# A minibinder against a Parachlamydia lectin domain protein

Our target is a bulb-type lectin domain-containing protein from Parachlamydia sp., possibly just one domain of it. The site is an exposed strand, the loops at its ends and a neighbouring, largely hydrophobic surface.

Target sequence: MKKLAALMVLFVCAFTPLTHMNALIPRAVIDQTTGNGAAAWNFFDGTEFVIQASILKNGVWGTTTTISESLNTSMDPRVAINSNGNVAVIWQGNDPITGLTLLYGTTYNQSLATWASPAAITTTSENVLQDSYLVSISSADEVLVTYSATQILTSVNSIRAIFCPSYGTWAAPIALSP

Starting binder, 76 residues: MTDDEPEIDVDALDAALRAHGFTPRITGVRAYSSNIEFNVEIDRPDRSADPEDILRALQILFDVGQRQRLAAALRR

Backbone model:
């Protein structure tokens, strides 16, 4: 069977999307008190993986927005929402020069209905452990990110945190363990 | 006692998505405070899931999850 032979050869390369598709893996959260929610997911735009997101407000999902930058191989988002409808999204990407795993972040301002420009919130001084990061956002719109990373200069693994006291102001990472 | 019991029946969520034509894999559901958090693979049997499919599936999950939490609260 030409289809079966081509599928076996091309299944690794070309025909996998035709018969067995990779699932989209959204992360989503809803605040049941307000009905506000947010979702983010990996999306292949035809050229690269990006992070897309949508905001749930008044029972309606808004326009899907690409919230990540080009050329970072952005994947595996984490989402948090607070009682004001403000959202924080964190994801991993690769630094294009070093290949190190960095964390990136953005916030959604409910009042302005806008996403901040995404920013790298870690640097190439450390390599972030994949799947190690969590995000939360307080009712005062304070964002806390926790993660594990290996310091490049010392090879020491540590648990680390990043605090953002207001929209768009990421503090430098700090160690929570020695 | 509603505080000690799981508020979210993951098998019911899975069944609801399958009834709407998805082939899901639910890897995490956390209900705490006023929030429900989902981590789920969304797929379809005959094509790639697209962003509209994601949002439809998430709406089903939110509706079922909210009903389950309400039902659990009312048992007390």
């Amino acid at each position: 069977m030409k289809k079966l032979a081509a599928l076996m050869v091309l299944f690794v390369c070309a025909f996998t999307p035709l018969t067995h598709m990779n699932a989209l893996i959204p992360r989503a959260v809803i605040d049941q008190t307000t009905g506000n929610g947010a979702a983010a997911w990996n999306f292949f735009d035809g050229t690269e993986f990006v992070i897309q997101a949508s905001i749930l407000k008044n029972g309606v999902w808004g326009t899907t927005t690409t919230i990540s930058e080009s050329l970072n191989t952005s994947m595996d988002p984490r989402v948090a929402i607070n009682s004001n409808g403000n959202v924080a999204v964190i994801w991993q990407g690769n630094d294009p020069i070093t290949g190190l795993t960095l964390l990136y972040g953005t916030t959604y301002n409910q009042s302005l209905a806008t996403w901040a420009s995404p920013a790298a919130i870690t640097t190439t001084s450390e390599n972030v452990l994949q799947d190690s990061y969590l995000v939360s956002i307080s009712s005062a719109d304070e964002v806390l990110v926790t993660y594990s990373a290996t310091q490049i200069l010392t090879s020491v693994n540590s648990i680390r945190a990043i605090f953002c006291p207001s929209y768009g102001t990421w503090a430098a990472p700090i160690a929570l363990s020695p | 006692m509603t505080d000690d019991e799981p508020e979210i029946d993951v098998d019911a969520l899975d069944a609801a998505l399958r009834a709407h034509g998805f082939t899901p894999r639910i890897t995490g559901v956390r209900a705490y405070s006023s929030n429900i958090e989902f981590n789920v693979e969304i797929d379809r049997p005959d094509r790639s899931a697209d962003p509209e499919d994601i949002l439809r599936a998430l709406q089903i999950l939110f509706d079922v999850g909210q009903r389950q939490r309400l039902a659990a609260a009312l048992r007390r």

The binder's second strand pairs with target Ala28 and Ile30 through backbone hydrogen bonds, while its second helix lies over target Pro26, Trp41, Phe43 and Trp61. All structures and binding effects here are computed, and none is measured. We compare each mutant with the parent sequence, meaning the best design so far. Substitutions always refer to the binder.

## 1. L55M and L58E

We begin in the binder's helix, where Leu55 grazes target Trp41, Ser54, Trp61 and Thr64, and Leu58 rests on target Pro26 and Trp61. The mutant scores far below the parent sequence and has no reliable placement. Burying a charge against nonpolar rings is a plausible cause, but the methionine may contribute too.

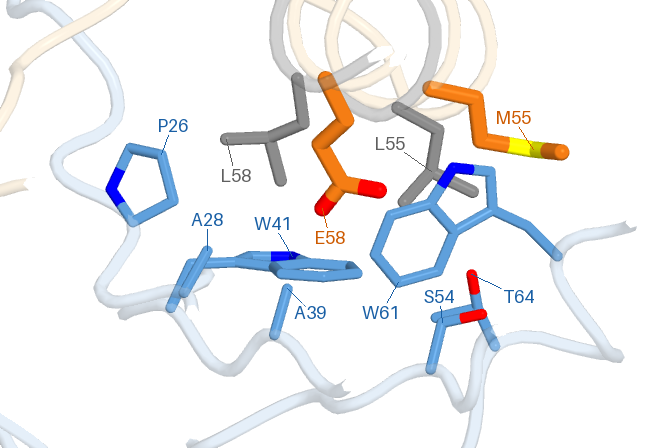
L58E and L55M, overlaid on the parent's pose near target Pro26, Trp41 and Trp61, with old side chains gray, new ones orange and target residues blue. The close-ups each come from a single predicted structure, whose polar contacts are dashed; the discussion ignores those that don't recur across predictions.

## 2. P51F

Binder Pro51, early in the helix, sits against target Phe43. Phenylalanine here is predicted to be damaging, and the binding arrangement becomes uncertain. Proline is compact and suits the start of a helix, so a large aromatic ring may crowd the contact or loosen that turn.

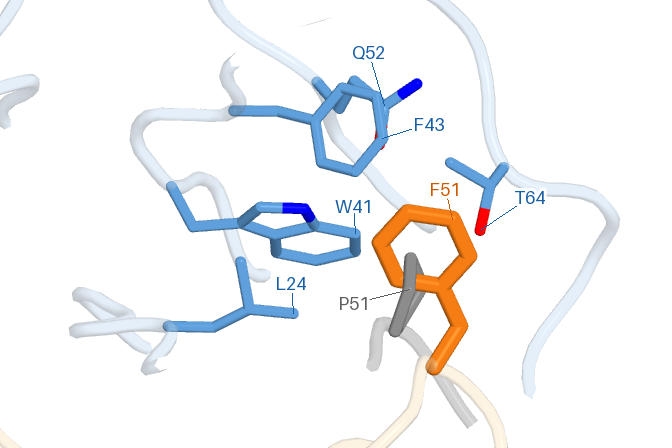
P51F with target Leu24, Trp41 and Phe43.

## 3. E41L and R47L

Glu41, on the binder's strand, lies against target Ala23 and Ile25, while Arg47, in the following loop, has no lasting partner on the target. This pair scores below the parent sequence. With no dependable model of the complex, we cannot say which substitution is responsible.

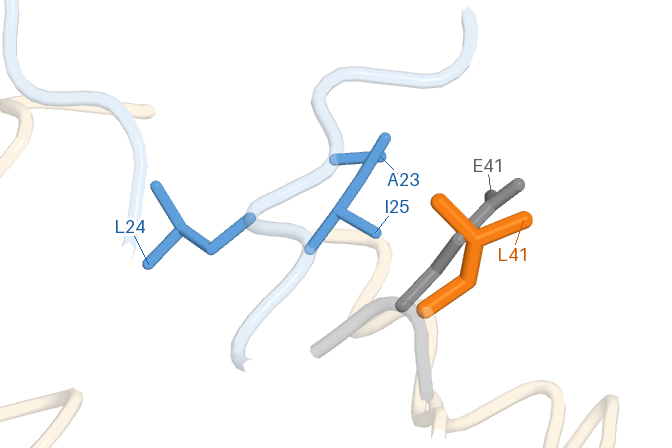
E41L with target Ala23, Leu24 and Ile25.

## 4. I36L

Binder Ile36 pairs its backbone with target Ile30 and leans on target Gln32. The move to leucine is predicted to be advantageous. Both contacts persist, and binder Phe62 now reaches target Val29, although binder Ala49 leaves target Leu24. Leucine branches farther from the backbone, which may let strand and helix settle together more comfortably. I36L enters the parent sequence.

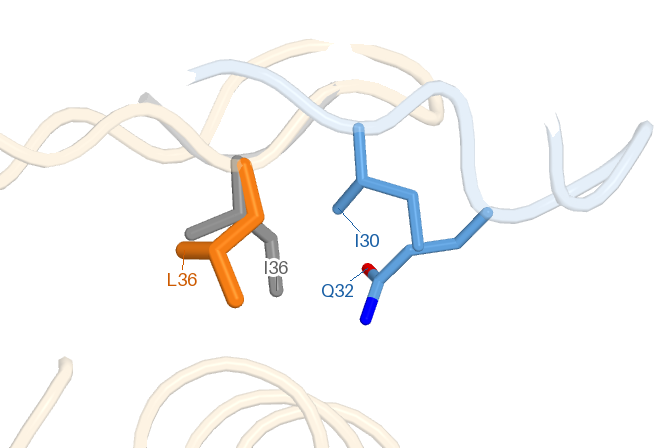
I36L with target Ile30 and Gln32.

## 5. N35L and Q66H

On the binder, strand residue Asn35 touches target Val29, and helix residue Gln66 touches target Gln32. The mutant scores about level with the parent sequence. Leu35 extends to target Asp31, and His66 adds hydrogen bonding to target Gln32, but binder Pro51 and Leu55 lose their packing on target Trp41. These and other shifts may cancel out. Neither substitution is kept.

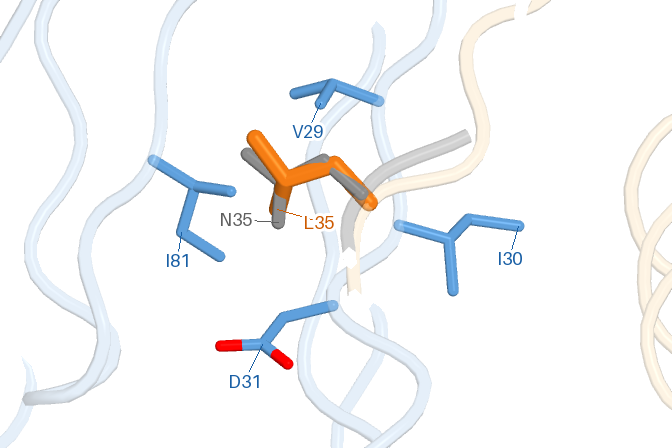
N35L with target Val29, Ile30 and Asp31.

## 6. L55A

In the current parent sequence, binder Leu55 nestles against target Trp41, Ser54 and Trp61. Shortening it to alanine is predicted to be severely damaging. The binder no longer takes up a well-defined position, probably because a methyl group cannot fill the space beside the tryptophans.

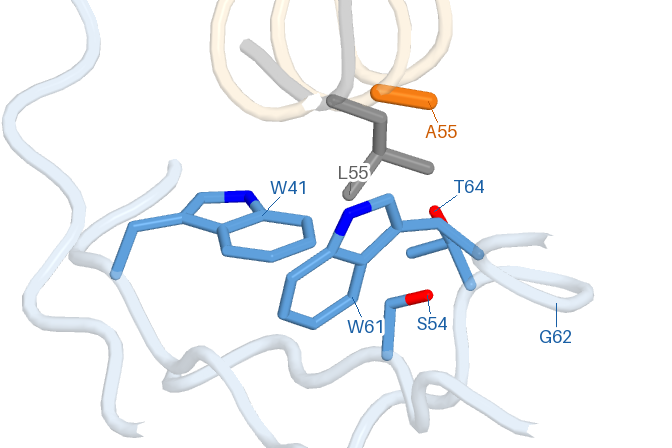
L55A with target Trp41, Ser54 and Trp61.

## 7. N39D

Binder Asn39, on the strand, lies along target Arg27 and hydrogen-bonds to it. Aspartate is predicted to be tolerated, with essentially no change. It keeps the packing and forms a salt bridge with the arginine, but the cost of shedding water may offset that attraction. Asparagine stays.

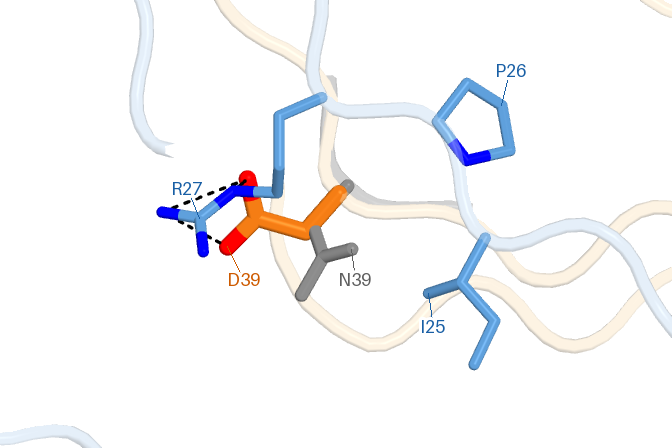
N39D with target Ile25, Pro26 and Arg27.

## 8. L36G

We return to binder Leu36, paired with target Ile30 and resting on target Gln32. With glycine, the design scores far below the parent sequence, and its placement is unreliable. Glycine can still make backbone hydrogen bonds, so the likely problems are lost side-chain packing and a floppier strand.

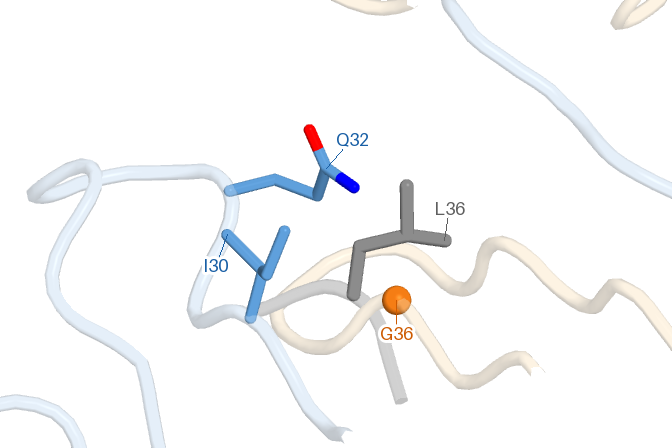
L36G with target Ile30 and Gln32.

## 9. I54V

Ile54, in the binder's helix, meets target Leu24, Pro26 and Trp41. Valine scores above the parent sequence. It keeps those partners, and binder Ala49 gains a backbone hydrogen bond with target Asn22. The smaller side chain may let the neighbouring loop draw closer to the target. We carry I54V forward alongside I36L.

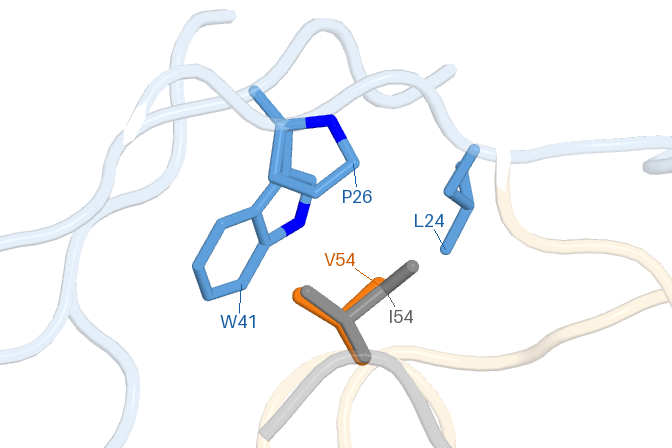
I54V with target Leu24, Pro26 and Trp41.

## 10. A49G and P51V

Binder Ala49 now bonds to the backbone of target Asn22 and rests on target Leu24, while binder Pro51 meets target Phe43. Together, the substitutions are predicted to be highly damaging. Gly49 only brushes its former partners, Val51 shifts to target Trp41, and binder Val54 loses that tryptophan. Both changes could loosen the junction of loop and helix, and we cannot separate their effects.

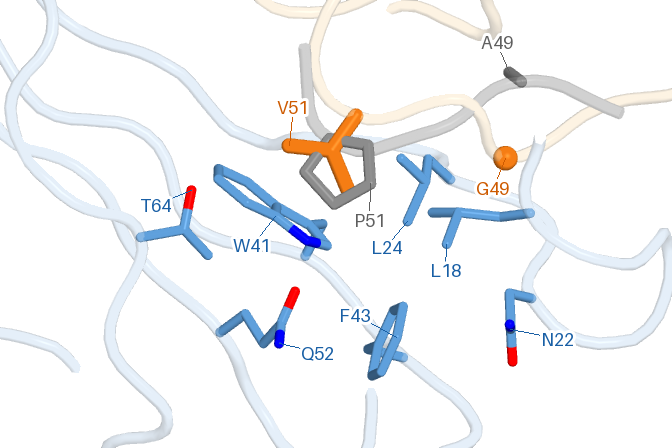
P51V and A49G with target Asn22, Leu24, Trp41 and Phe43.

## 11. F38K

Phe38, in the middle of the binder's strand, pairs its backbone with target Ala28. The lysine mutant falls far below the parent sequence and yields no trustworthy complex. The ring probably supports the hydrophobic packing between strand and helix, a job poorly suited to a charged side chain.

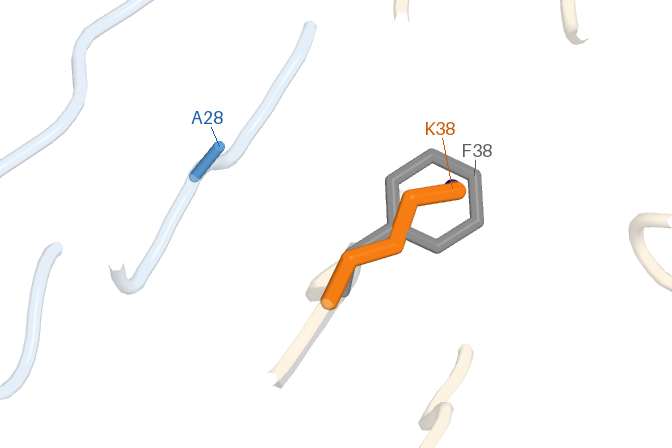
F38K with target Ala28.

## 12. E37L and L55M

Binder Glu37 lies on target Val29, and binder Leu55 now lightly touches the patch around target Trp41 and Trp61. The prediction for this pair is heavy damage. Leu37 keeps the valine contact, but Met55 turns to target Thr63 and Thr64, and binder Phe62 loses target Ile30. Binder Asn39 also stops packing on target Arg27. Methionine may displace the helix, though E37L could share the blame.

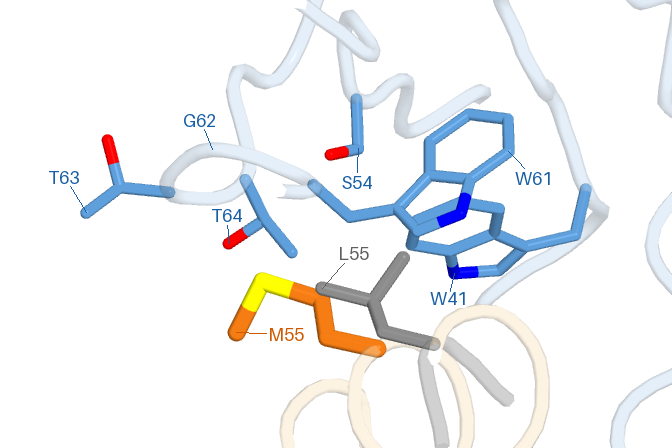
L55M with target Trp41, Trp61, Thr63 and Thr64.

## 13. S48L and A49E

In the binder's loop, Ser48 skims target His20, Met21 and Asn22, and Ala49 holds target Asn22 and Leu24. This mutant scores far below the parent sequence. Leu48 takes over the contact with target Leu24, Glu49 lacks the backbone bond to target Asn22, and binder Leu58 leaves target Trp61. Larger side chains, singly or together, seem to push the loop out of place.

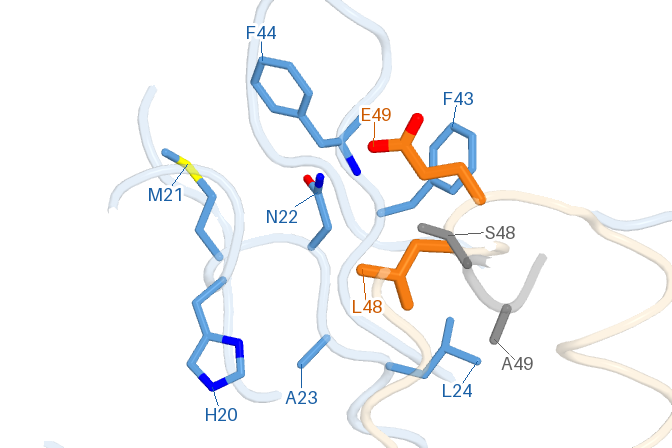
S48L and A49E with target Asn22, Leu24 and Phe43.

## 14. L55W

Again we change binder Leu55, which sits lightly against target Trp41, Ser54 and Trp61. Tryptophan is predicted to be very damaging, leaving the docking unresolved. Taken with the alanine result, this suggests a space that needs filling but cannot take a bulky ring.

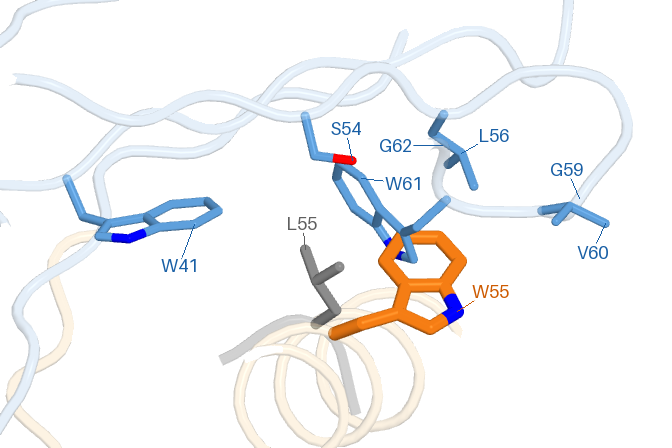
L55W, overlaid on the parent's pose, with target Trp41, Ser54 and Trp61.

## 15. S48R and L55M

Binder Ser48 has only glancing contact around target Asn22, as does binder Leu55 around the target's tryptophans. The combination scores far below the parent sequence. Arg48 lies against target Asn22, Met55 reaches target Thr63, and binder Phe62 loses target Ile30. That same loss appeared in mutant 12, which casts suspicion on methionine, although L55M has not been tested alone.

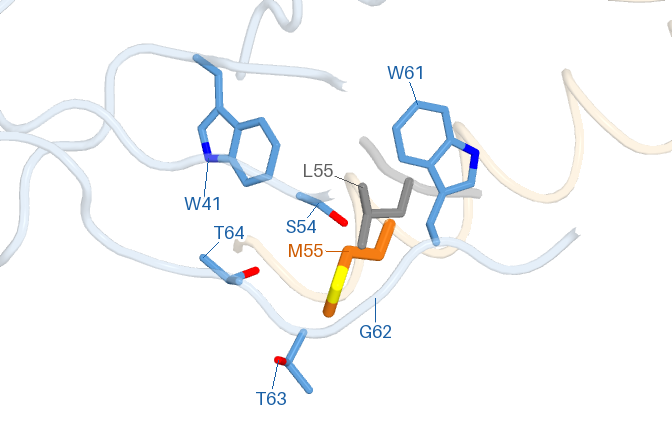
L55M with target Trp41, Trp61 and Thr63.

## 16. S34P

Just before the binder's strand, Ser34 hydrogen-bonds to target Asp31 and pairs its backbone with target Gln32. Proline is predicted to do major damage. The backbone link to Gln32 survives, but the bond to Asp31 disappears. Proline has neither a hydroxyl nor an amide hydrogen to offer the carboxylate, which probably explains the cost.

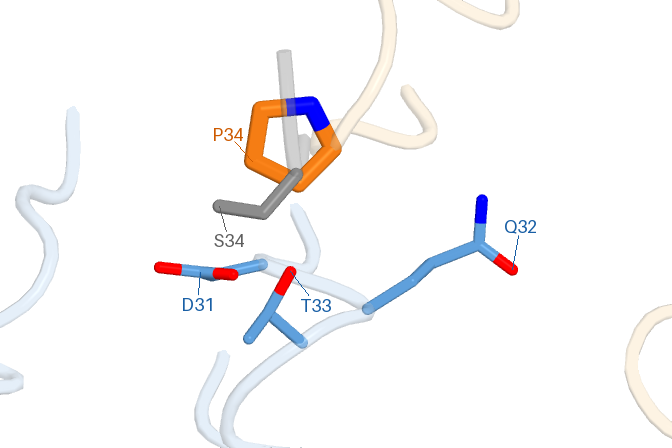
S34P with target Asp31, Gln32 and Thr33.

## 17. P45V and R47L

Neither Pro45 nor Arg47, both in the binder's loop, contacts the target consistently. The mutant scores far below the parent sequence, with no settled binding arrangement. Direct contacts do not explain this, though the loop's shape may have changed. R47L also appeared in mutant 3, but neither mutant isolates it.

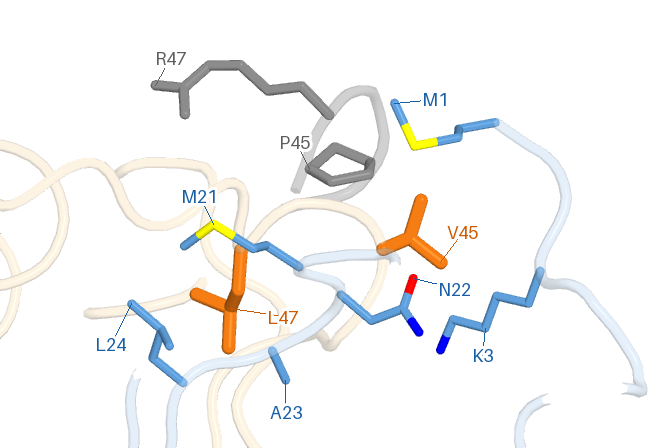
R47L and P45V, overlaid on the parent's pose, near target Met21, Asn22 and Leu24.

## 18. E41Y and G65S

Binder Glu41 rests on target Ala23 and Ile25, and Gly65, in the binder's helix, just grazes target Gln32. The pair is predicted to be advantageous. Tyr41 packs against Ile25 alone, while Ser65 has no persistent target contact. The ring may cover the isoleucine better, and serine may steady the helix, but neither can be credited separately. Both substitutions are kept.

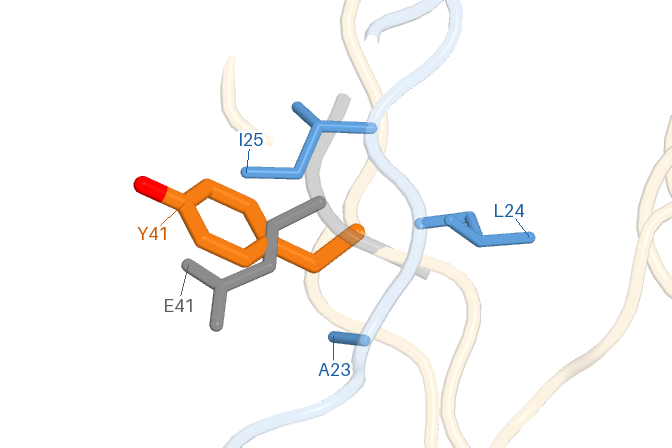
E41Y with target Ala23, Leu24 and Ile25.

## What this target wants

The best design combines I36L, I54V, E41Y and G65S. It scores far above the starting binder, and its interface is predicted with confidence.

Final sequence: MTDDEPEIDVDALDAALRAHGFTPRITGVRAYSSNLEFNVYIDRPDRSADPEDVLRALQILFDVSQRQRLAAALRR

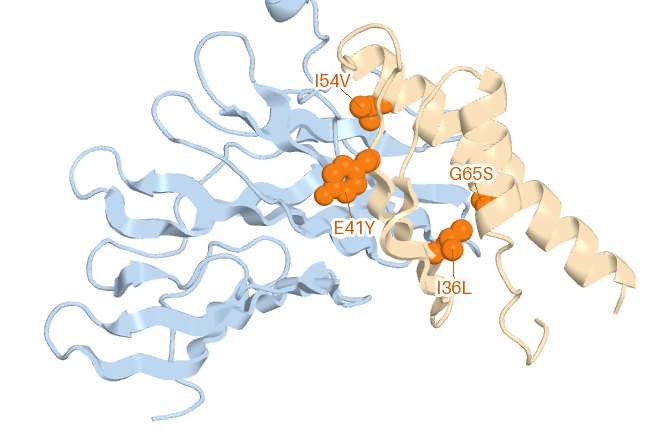
The final complex, with the target pale blue, the binder pale orange and side chains that differ from the start as orange spheres.

The predictions favor a continuous run of backbone pairing, with binder residues 34, 36, 38, 40, 42 and 49 meeting target Gln32, Ile30, Ala28, Pro26, Leu24 and Asn22, respectively. Along it, they favor serine at 34 to bond with target Asp31, leucine at 36 and phenylalanine at 38. Tyrosine at 41 suits target Ile25, at least in company with Ser65. Opposite target Arg27, asparagine and aspartate at 39 do about equally well.

On the helix, they favor closely fitted nonpolar side chains: Pro51 against target Phe43, Val54 among target Leu24, Pro26 and Trp41, Leu58 on target Pro26 and Trp61, and Phe62 on target Ile30 and Leu56. Leucine is preferred at 55 even though its modelled contacts are often light.

The predictions argue against proline at 34, glycine at 36, lysine at 38, phenylalanine at 51, and alanine or tryptophan at 55. Evidence from paired substitutions also cautions against methionine at 55, a charge at 58 and reworking the binder's loop from 45 to 49. Overall, they favor intact strand pairing and well-matched side-chain size over simply adding bulk or hydrophobicity.